# A helical minibinder against a DUF1330 protein

A glutamate on one helix of the target, a DUF1330 domain-containing protein from Bacteroidota, gave this site its character: it offered a binder both a charged side chain and an accessible stretch of backbone. A 94-residue minibinder directed at this surface was altered one edit at a time. All structures and outcomes came from computation, not measurement, and may be mistaken.

Target sequence: MIVYYINSYDIEDEAEFEKYPPKVRPLLEKYGAEVLASDTNALPVEGTARKMNAIIKFPSLEAALQCYNDPEYAAIKEIRHRSVKNCTMVLVKAFEKEL

Starting binder sequence: GGEERAVEESRRANEVIPLMREEAEPIAELVDRMWRGENEGELRGEIRRGIAESAARLKEPARSLPQMAANMPQLFEMMVEEVAEEYRERRENQ

Here is the predicted structure of the unmutated complex.
Amino acid sequence: MIVYYINSYDIEDEAEFEKYPPKVRPLLEKYGAEVLASDTNALPVEGTARKMNAIIKFPSLEAALQCYNDPEYAAIKEIRHRSVKNCTMVLVKAFEKEL
Amino acid sequence: GGEERAVEESRRANEVIPLMREEAEPIAELVDRMWRGENEGELRGEIRRGIAESAARLKEPARSLPQMAANMPQLFEMMVEEVAEEYRERRENQ
Repeated sequence: MIVYYINSYDIEDEAEFEKYPPKVRPLLEKYGAEVLASDTNALPVEGTARKMNAIIKFPSLEAALQCYNDPEYAAIKEIRHRSVKNCTMVLVKAFEKEL
Repeated sequence: GGEERAVEESRRANEVIPLMREEAEPIAELVDRMWRGENEGELRGEIRRGIAESAARLKEPARSLPQMAANMPQLFEMMVEEVAEEYRERRENQ
């Protein structure tokens, strides 16, 4: 079952945050993830918007859970926690689609 | 918390994920049968009850993971759907 992480946050410490993408990329590749969007200056349309918004596709629920819970991600996750505010991550199912 | 706590939480989650899959297997078989058109009403009731019972049991091994435990009913239903799709895919590729 294809699933997506929808990640939104505000980057507070840009120098610290710059360490995060190159460390997380190998983990995303390990679990077959595809970055569909990663925008640090998202356009607010309605409500309380965050500037960073990403959409990460995973080939399965288990892969998505294993990636987030990989012990290697534990230290990488702390970089994000130290450098951002108002972070939410949600896991959503793909729409059923026809060719 | 620190990195040590985050690693410990990751290890616990990795212990729970396989338990979710094991609990999902028998329910996913019922879902696959329902998708093939067997006794939808009776199977739907059995599936719903099984999900609720398994999700309740799975909260115990996840008790040190507040987010996972709180989300267990929804997360487990997603696992059942994933395993059922695996059964469908295997069947369609035979």

In the starting model, binder helix 1 ran from that glutamate, Glu62, past target Leu65 and Asn69 to Ala74 and Ala75. Binder helix 3 lay against target Met1, Leu61, Lys93 and their neighbours. Each variant was made from, and compared with, the parent sequence, meaning the best design up to that point.

## Around target Glu62 and Asn69

E82R reversed a charge on helix 3, where binder Glu82 had rested against target Met1, Ser60 and Leu61 and hydrogen-bonded to the backbone of Leu61 and Glu62, despite the latter's like charge. The variant scored far below the parent sequence. Arginine still touched Met1 and Ser60 but made neither hydrogen bond. Backbone NH groups need an acceptor, which an arginine side chain cannot supply, and this probably outweighed any relief of repulsion.

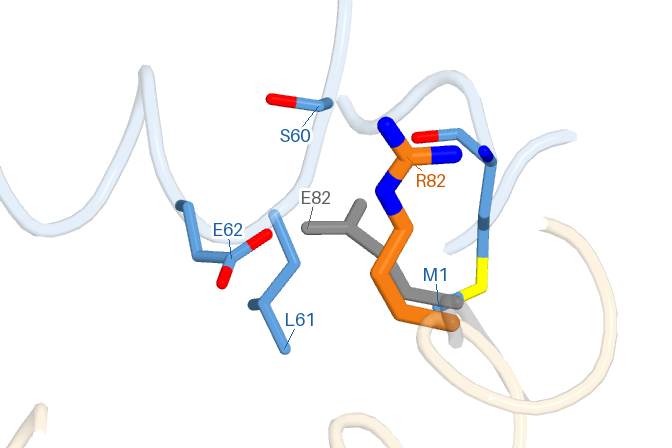
E82R is shown with the old side chain in gray, the new one in orange, and target Met1, Ser60, Leu61 and Glu62 in blue. Only one of the repeated predictions is pictured each time, with dashes for its possible hydrogen bonds; a bond that most other predictions lack is treated as absent in the text.

On helix 1, binder Arg21 formed a salt bridge with target Glu62. Cutting it back with R21A was predicted to impair binding. Alanine had no lasting contact with the target, so the missing polar partner for Glu62 was the likely cost.

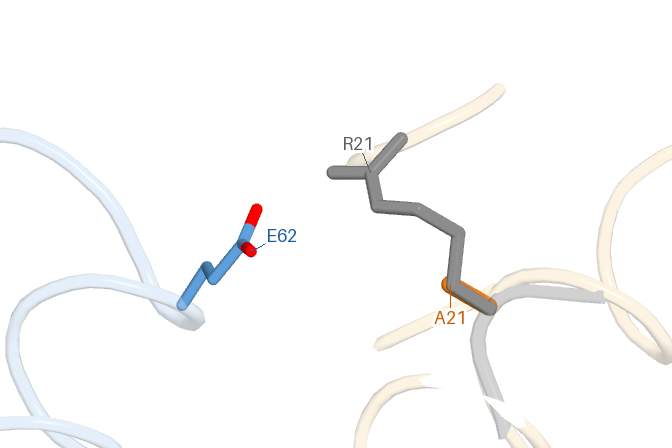
R21A is shown beside target Glu62.

S10H put a ring in place of binder Ser10, a helix 1 residue lying against target Asn69. The variant scored about level with the parent sequence. Histidine touched target Asn69, Asp70 and Ala74 and hydrogen-bonded to Lys77, but binder Glu3 and Ala6 lost their contacts and Glu85 lost a hydrogen bond. Gains and losses may have cancelled.

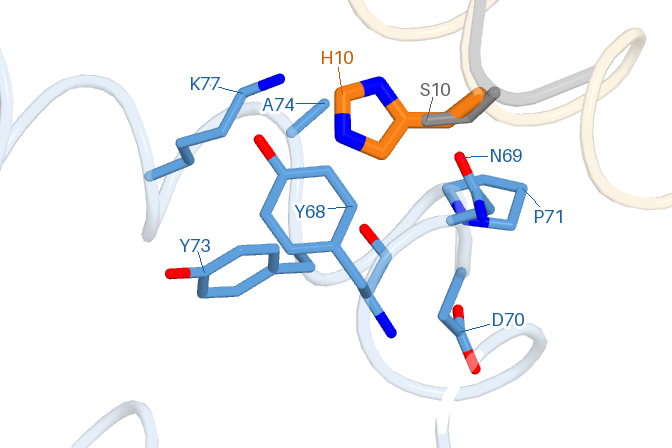
S10H appears among target residues including Asn69, Asp70, Ala74 and Lys77.

R21Y exchanged the binder arginine that paired with target Glu62 for tyrosine. Predicted binding was essentially unchanged. Tyrosine lay against Glu62 and hydrogen-bonded to its backbone, which suggested that another polar contact could stand in for the salt bridge. Like other ties, it was not carried forward.

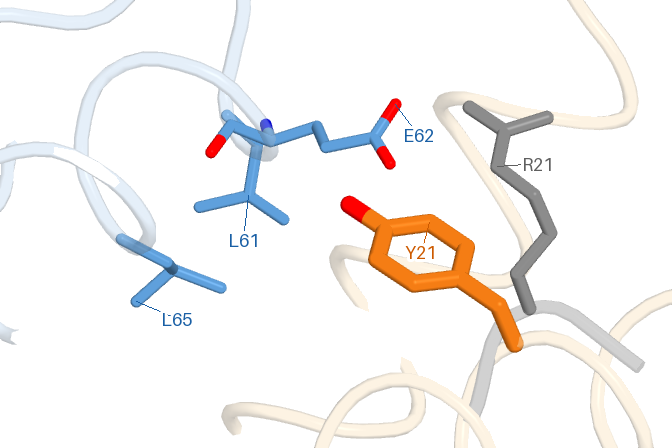
R21Y is drawn with target Leu61, Glu62 and Leu65.

A13S added a hydroxyl to binder Ala13, which faced target Asn69 from helix 1. This variant scored below the parent sequence, although serine kept the contact and added a hydrogen bond to Asn69. The contacts did not explain the loss; possibly the new bond failed to repay the cost of taking the hydroxyl out of water.

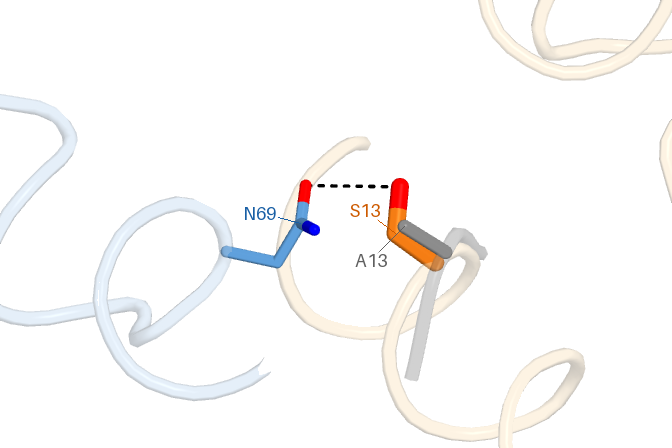
A13S is shown next to target Asn69.

With R21L, a hydrophobic side chain replaced the binder's salt bridge to target Glu62. The edit was predicted to impair binding. Leucine only grazed Glu62, and binder Met78 lost contact with target Leu91. Taken with alanine and tyrosine, this implied that position 21 needed both reach and a polar group.

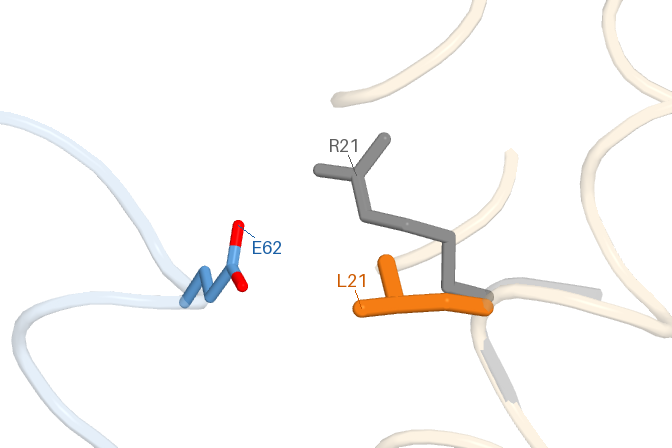
R21L is pictured with target Glu62.

N14M replaced binder Asn14, on helix 1, which hydrogen-bonded to the backbone of target Asn69. The variant scored above the parent sequence and took its place. Methionine lay along target Gln66 and Asn69, while binder Ile17 gained contact with Gln66 and binder Glu81 with target Met1. A long, flexible side chain can cover the carbon portions of polar residues, and here that seemed worth more than the hydrogen bond.

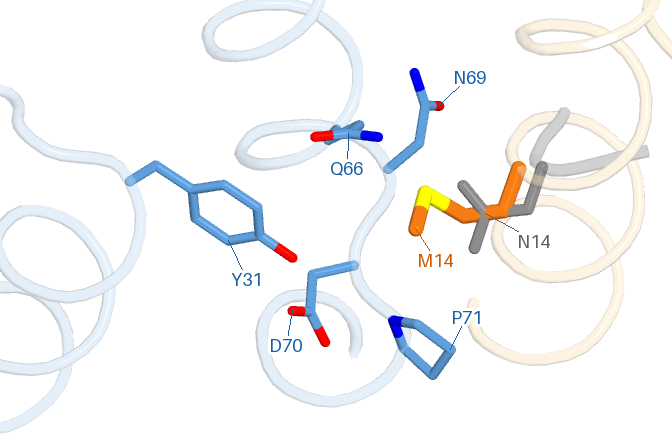
N14M is shown with target Tyr31, Gln66, Asn69, Asp70 and Pro71.

With Met14 in place, E82Q removed the charge from binder Glu82, the hydrogen-bond partner of the target backbone at Leu61 and Glu62. It scored below the parent sequence. Glutamine bonded to the backbone of Met1 and Leu61, but no longer to that of Glu62. As with arginine, ending the like-charge encounter brought no net benefit, probably because a carboxylate is well suited to capping the start of a helix.

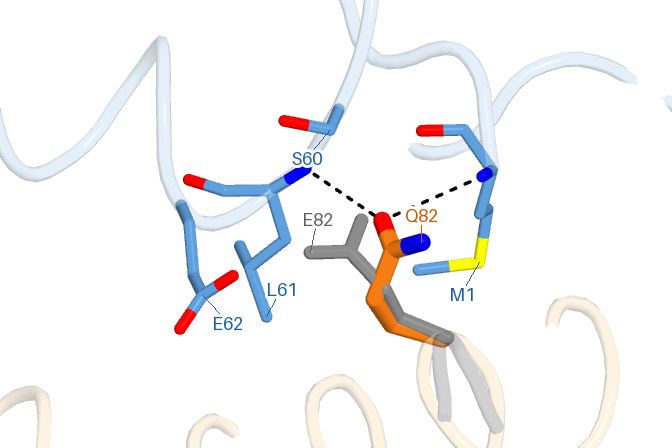
E82Q appears with target Met1, Ser60, Leu61 and Glu62.

M14T substituted a short, branched residue for the binder methionine spanning target Gln66 and Asn69. The prediction was for impaired binding. Threonine touched Asn69 alone, supporting the idea that methionine's advantage lay in reaching Gln66.

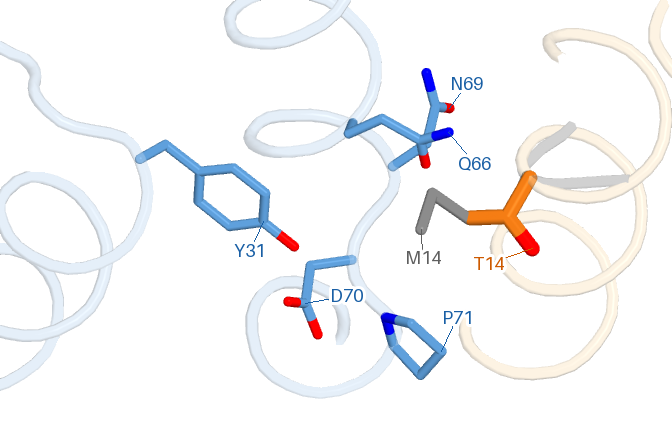
M14T is drawn near target residues including Gln66 and Asn69.

## The patch at target Leu65

Binder Leu75, on helix 3, sat against target Leu65, and L75V shortened it by a carbon. The variant and the parent sequence scored about alike. Valine preserved the contact, and although binder Ile17 and Met78 parted from target Glu62 and Leu91 respectively, a smaller hydrophobic residue appeared sufficient.

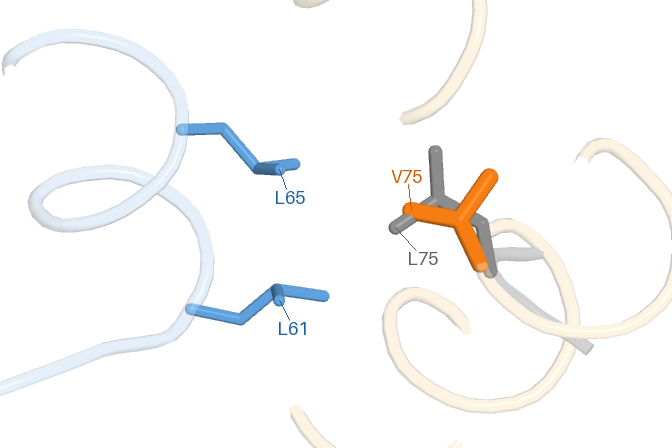
L75V is shown with target Leu61 and Leu65.

M20S placed a small polar residue at binder Met20, on helix 1, which only brushed target Leu65. The variant scored far below the parent sequence, and its position on the target could not be modelled reliably. So slight a contact did not account for so large an effect. Methionine may instead have supported the packing of the binder's own helices.

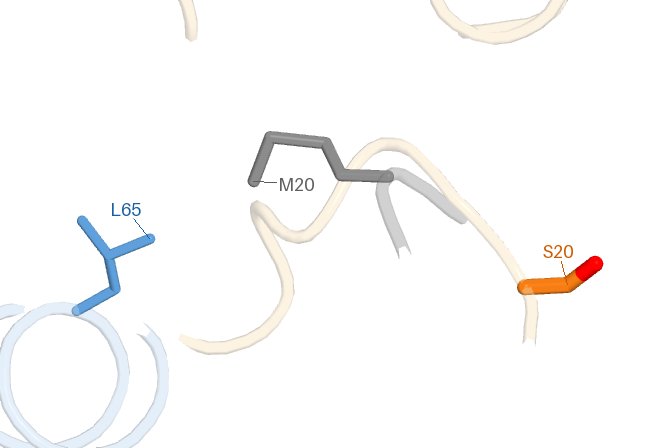
M20S is shown near target Leu65, with the variant laid onto the earlier design's pose.

L75D introduced a charge where binder Leu75 met target Leu65. It was predicted to impair binding severely, and no dependable bound arrangement emerged. Since valine had been tolerated, the likely problem was the cost of burying a carboxylate among hydrophobic side chains.

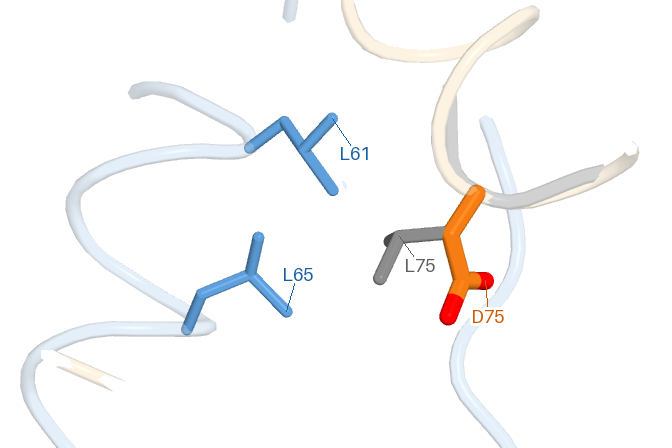
L75D, superimposed on the earlier design's pose, appears with target Leu61 and Leu65.

## Beside target Pro71

Binder Arg11, on helix 1, made only glancing contact with target Pro71. Changing it to methionine, R11M, left predicted binding much as it was. Methionine settled against the proline while binder Glu81 lost contact with target Met1, and the exchange apparently yielded little.

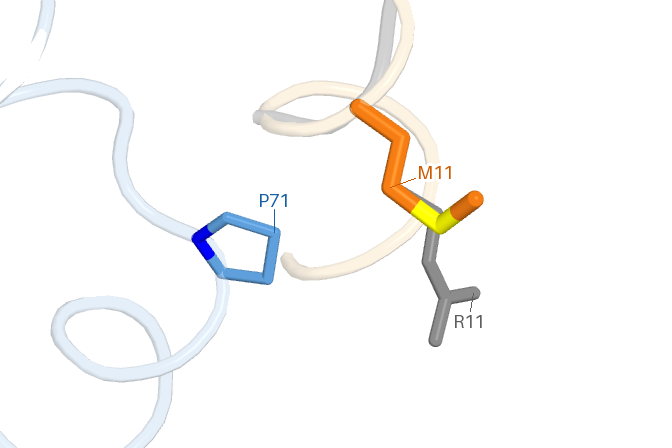
R11M is pictured beside target Pro71.

R11F put an aromatic ring at the same binder position, on the fringe of target Pro71. This variant also scored on a par with the parent sequence. Phenylalanine rested on the proline, and binder Ser10 shifted from target Asn69 to Pro71. Both substitutions suggested that covering this edge added little, and Arg11 stayed.

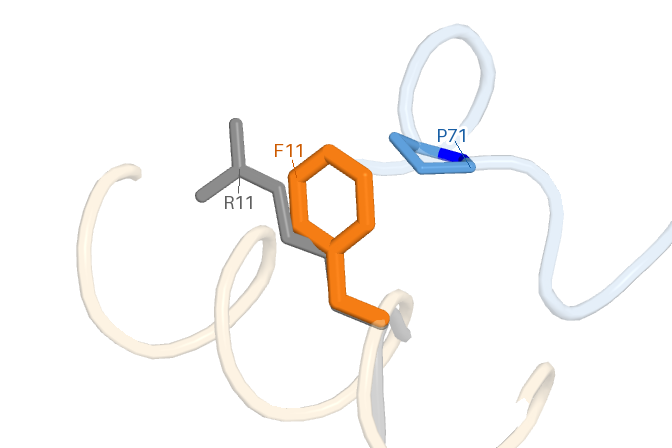
R11F is shown with target Pro71.

## The ends of the target chain

On helix 2, binder Arg44 lay just within reach of target Leu99. R44K, which kept the positive charge, made no appreciable difference to predicted binding. Lysine had no persistent target contact, so the original touch had probably contributed little.

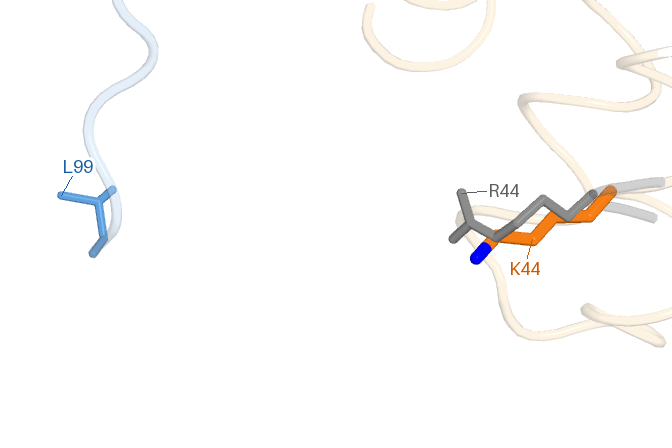
R44K is drawn with target Leu99.

V80T swapped a methyl for a hydroxyl at binder Val80, a helix 3 residue without a stable target contact. The variant scored about the same as the parent sequence. Threonine did not engage the target either, and its similar shape presumably made it easy to accommodate.

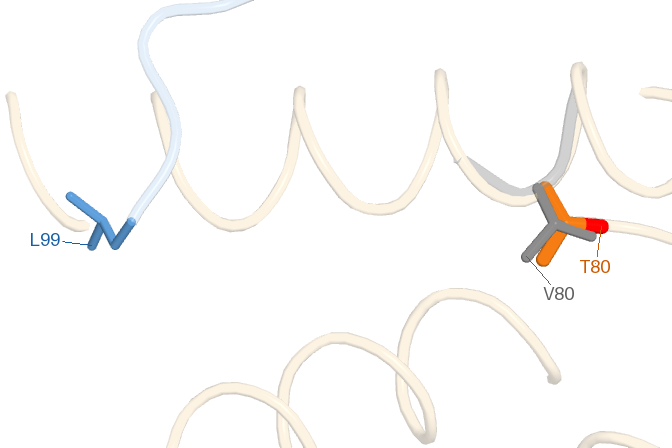
V80T appears with target Leu99.

Nearby on helix 3, binder Glu81 touched target Met1 and Leu99 and formed a salt bridge with Lys93. The shortening edit E81D was predicted to leave binding about unchanged. Aspartate gave up Leu99 but kept Met1 and the salt bridge, which seemed enough to match glutamate.

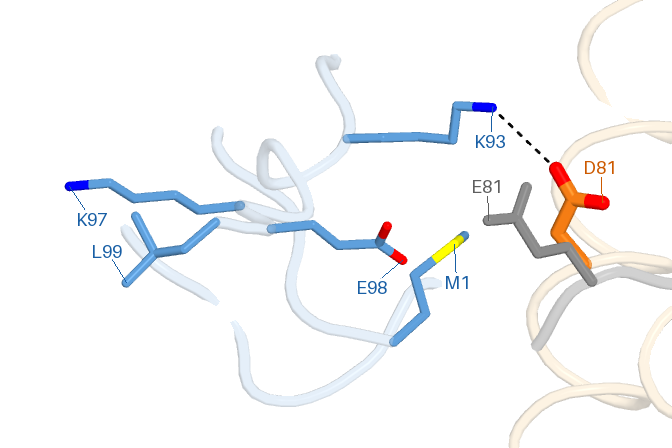
E81D is shown among target Met1, Lys93, Lys97, Glu98 and Leu99.

E81L made that same binder residue hydrophobic, removing the charge that paired with target Lys93 beside Met1 and Leu99. The edit was predicted to improve binding and joined N14M in the parent sequence. Leucine nestled among target Met1, Lys97, Glu98 and Leu99, and binder Glu85 gained a salt bridge with Lys97. Packing against both ends of the target chain, together with the new ion pair, probably more than repaid the lost one.

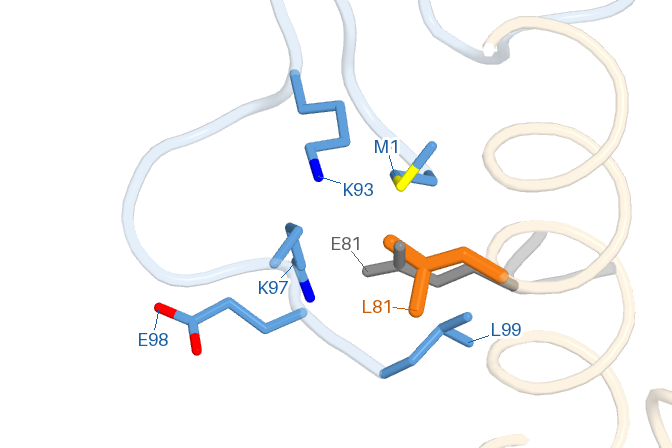
E81L is drawn with target Met1, Lys93, Lys97, Glu98 and Leu99.

L81F enlarged the binder leucine lying between target Met1 and the stretch from Lys97 to Leu99. The variant scored below the parent sequence, so leucine was kept. Phenylalanine touched only Leu99, binder Val31 and Glu77 lost their contacts with that residue, and binder Glu82 lost a hydrogen bond to the backbone of target Met1. The rigid ring seemed to fit poorly where leucine had bridged the chain ends.

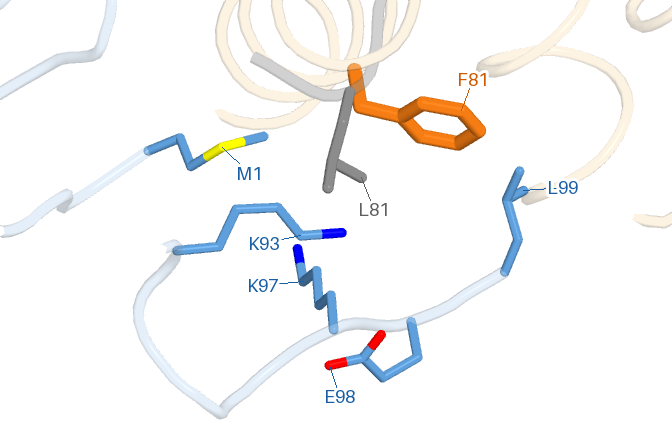
L81F appears with target Met1, Lys93, Lys97, Glu98 and Leu99.

## The interface as a whole

The best design carried N14M and E81L. It scored far above the starting design, and its interface was predicted with confidence.

Final binder sequence: GGEERAVEESRRAMEVIPLMREEAEPIAELVDRMWRGENEGELRGEIRRGIAESAARLKEPARSLPQMAANMPQLFEMMVLEVAEEYRERRENQ

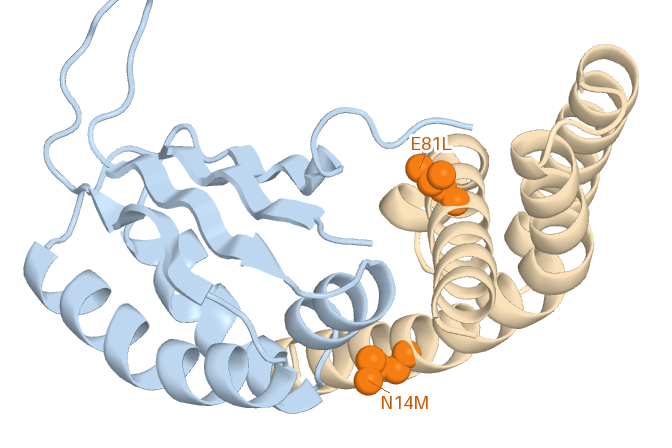
The whole final complex is shown with the target in pale blue, the binder in pale orange, and the side chains that differ from the start as orange spheres.

Around target Glu62, the predictions favored polar recognition: a glutamate at binder position 82 to accept backbone hydrogen bonds, and a long side chain with a polar tip, arginine or tyrosine, at 21. Elsewhere they favored nonpolar residues of suitable size. These were methionine at 14 along target Gln66 and Asn69, alanine at 13 against Asn69, leucine or valine at 75 on Leu65, and leucine at 81 between the target's chain ends. They also favored keeping binder Met20, perhaps for the fold. Binder Ile17, Met78 and Met79 completed the modelled hydrophobic face, though no edit tested them.

The predictions argued against arginine or glutamine at 82, alanine or leucine at 21, serine at 13 or 20, threonine at 14, aspartate at 75 and phenylalanine at 81. Added contacts from positions 10 and 11 brought no clear gain. A new hydrogen bond or a larger side chain was therefore no guarantee of better predicted binding, which seemed to depend on matching the shape and polarity of each small part of the site.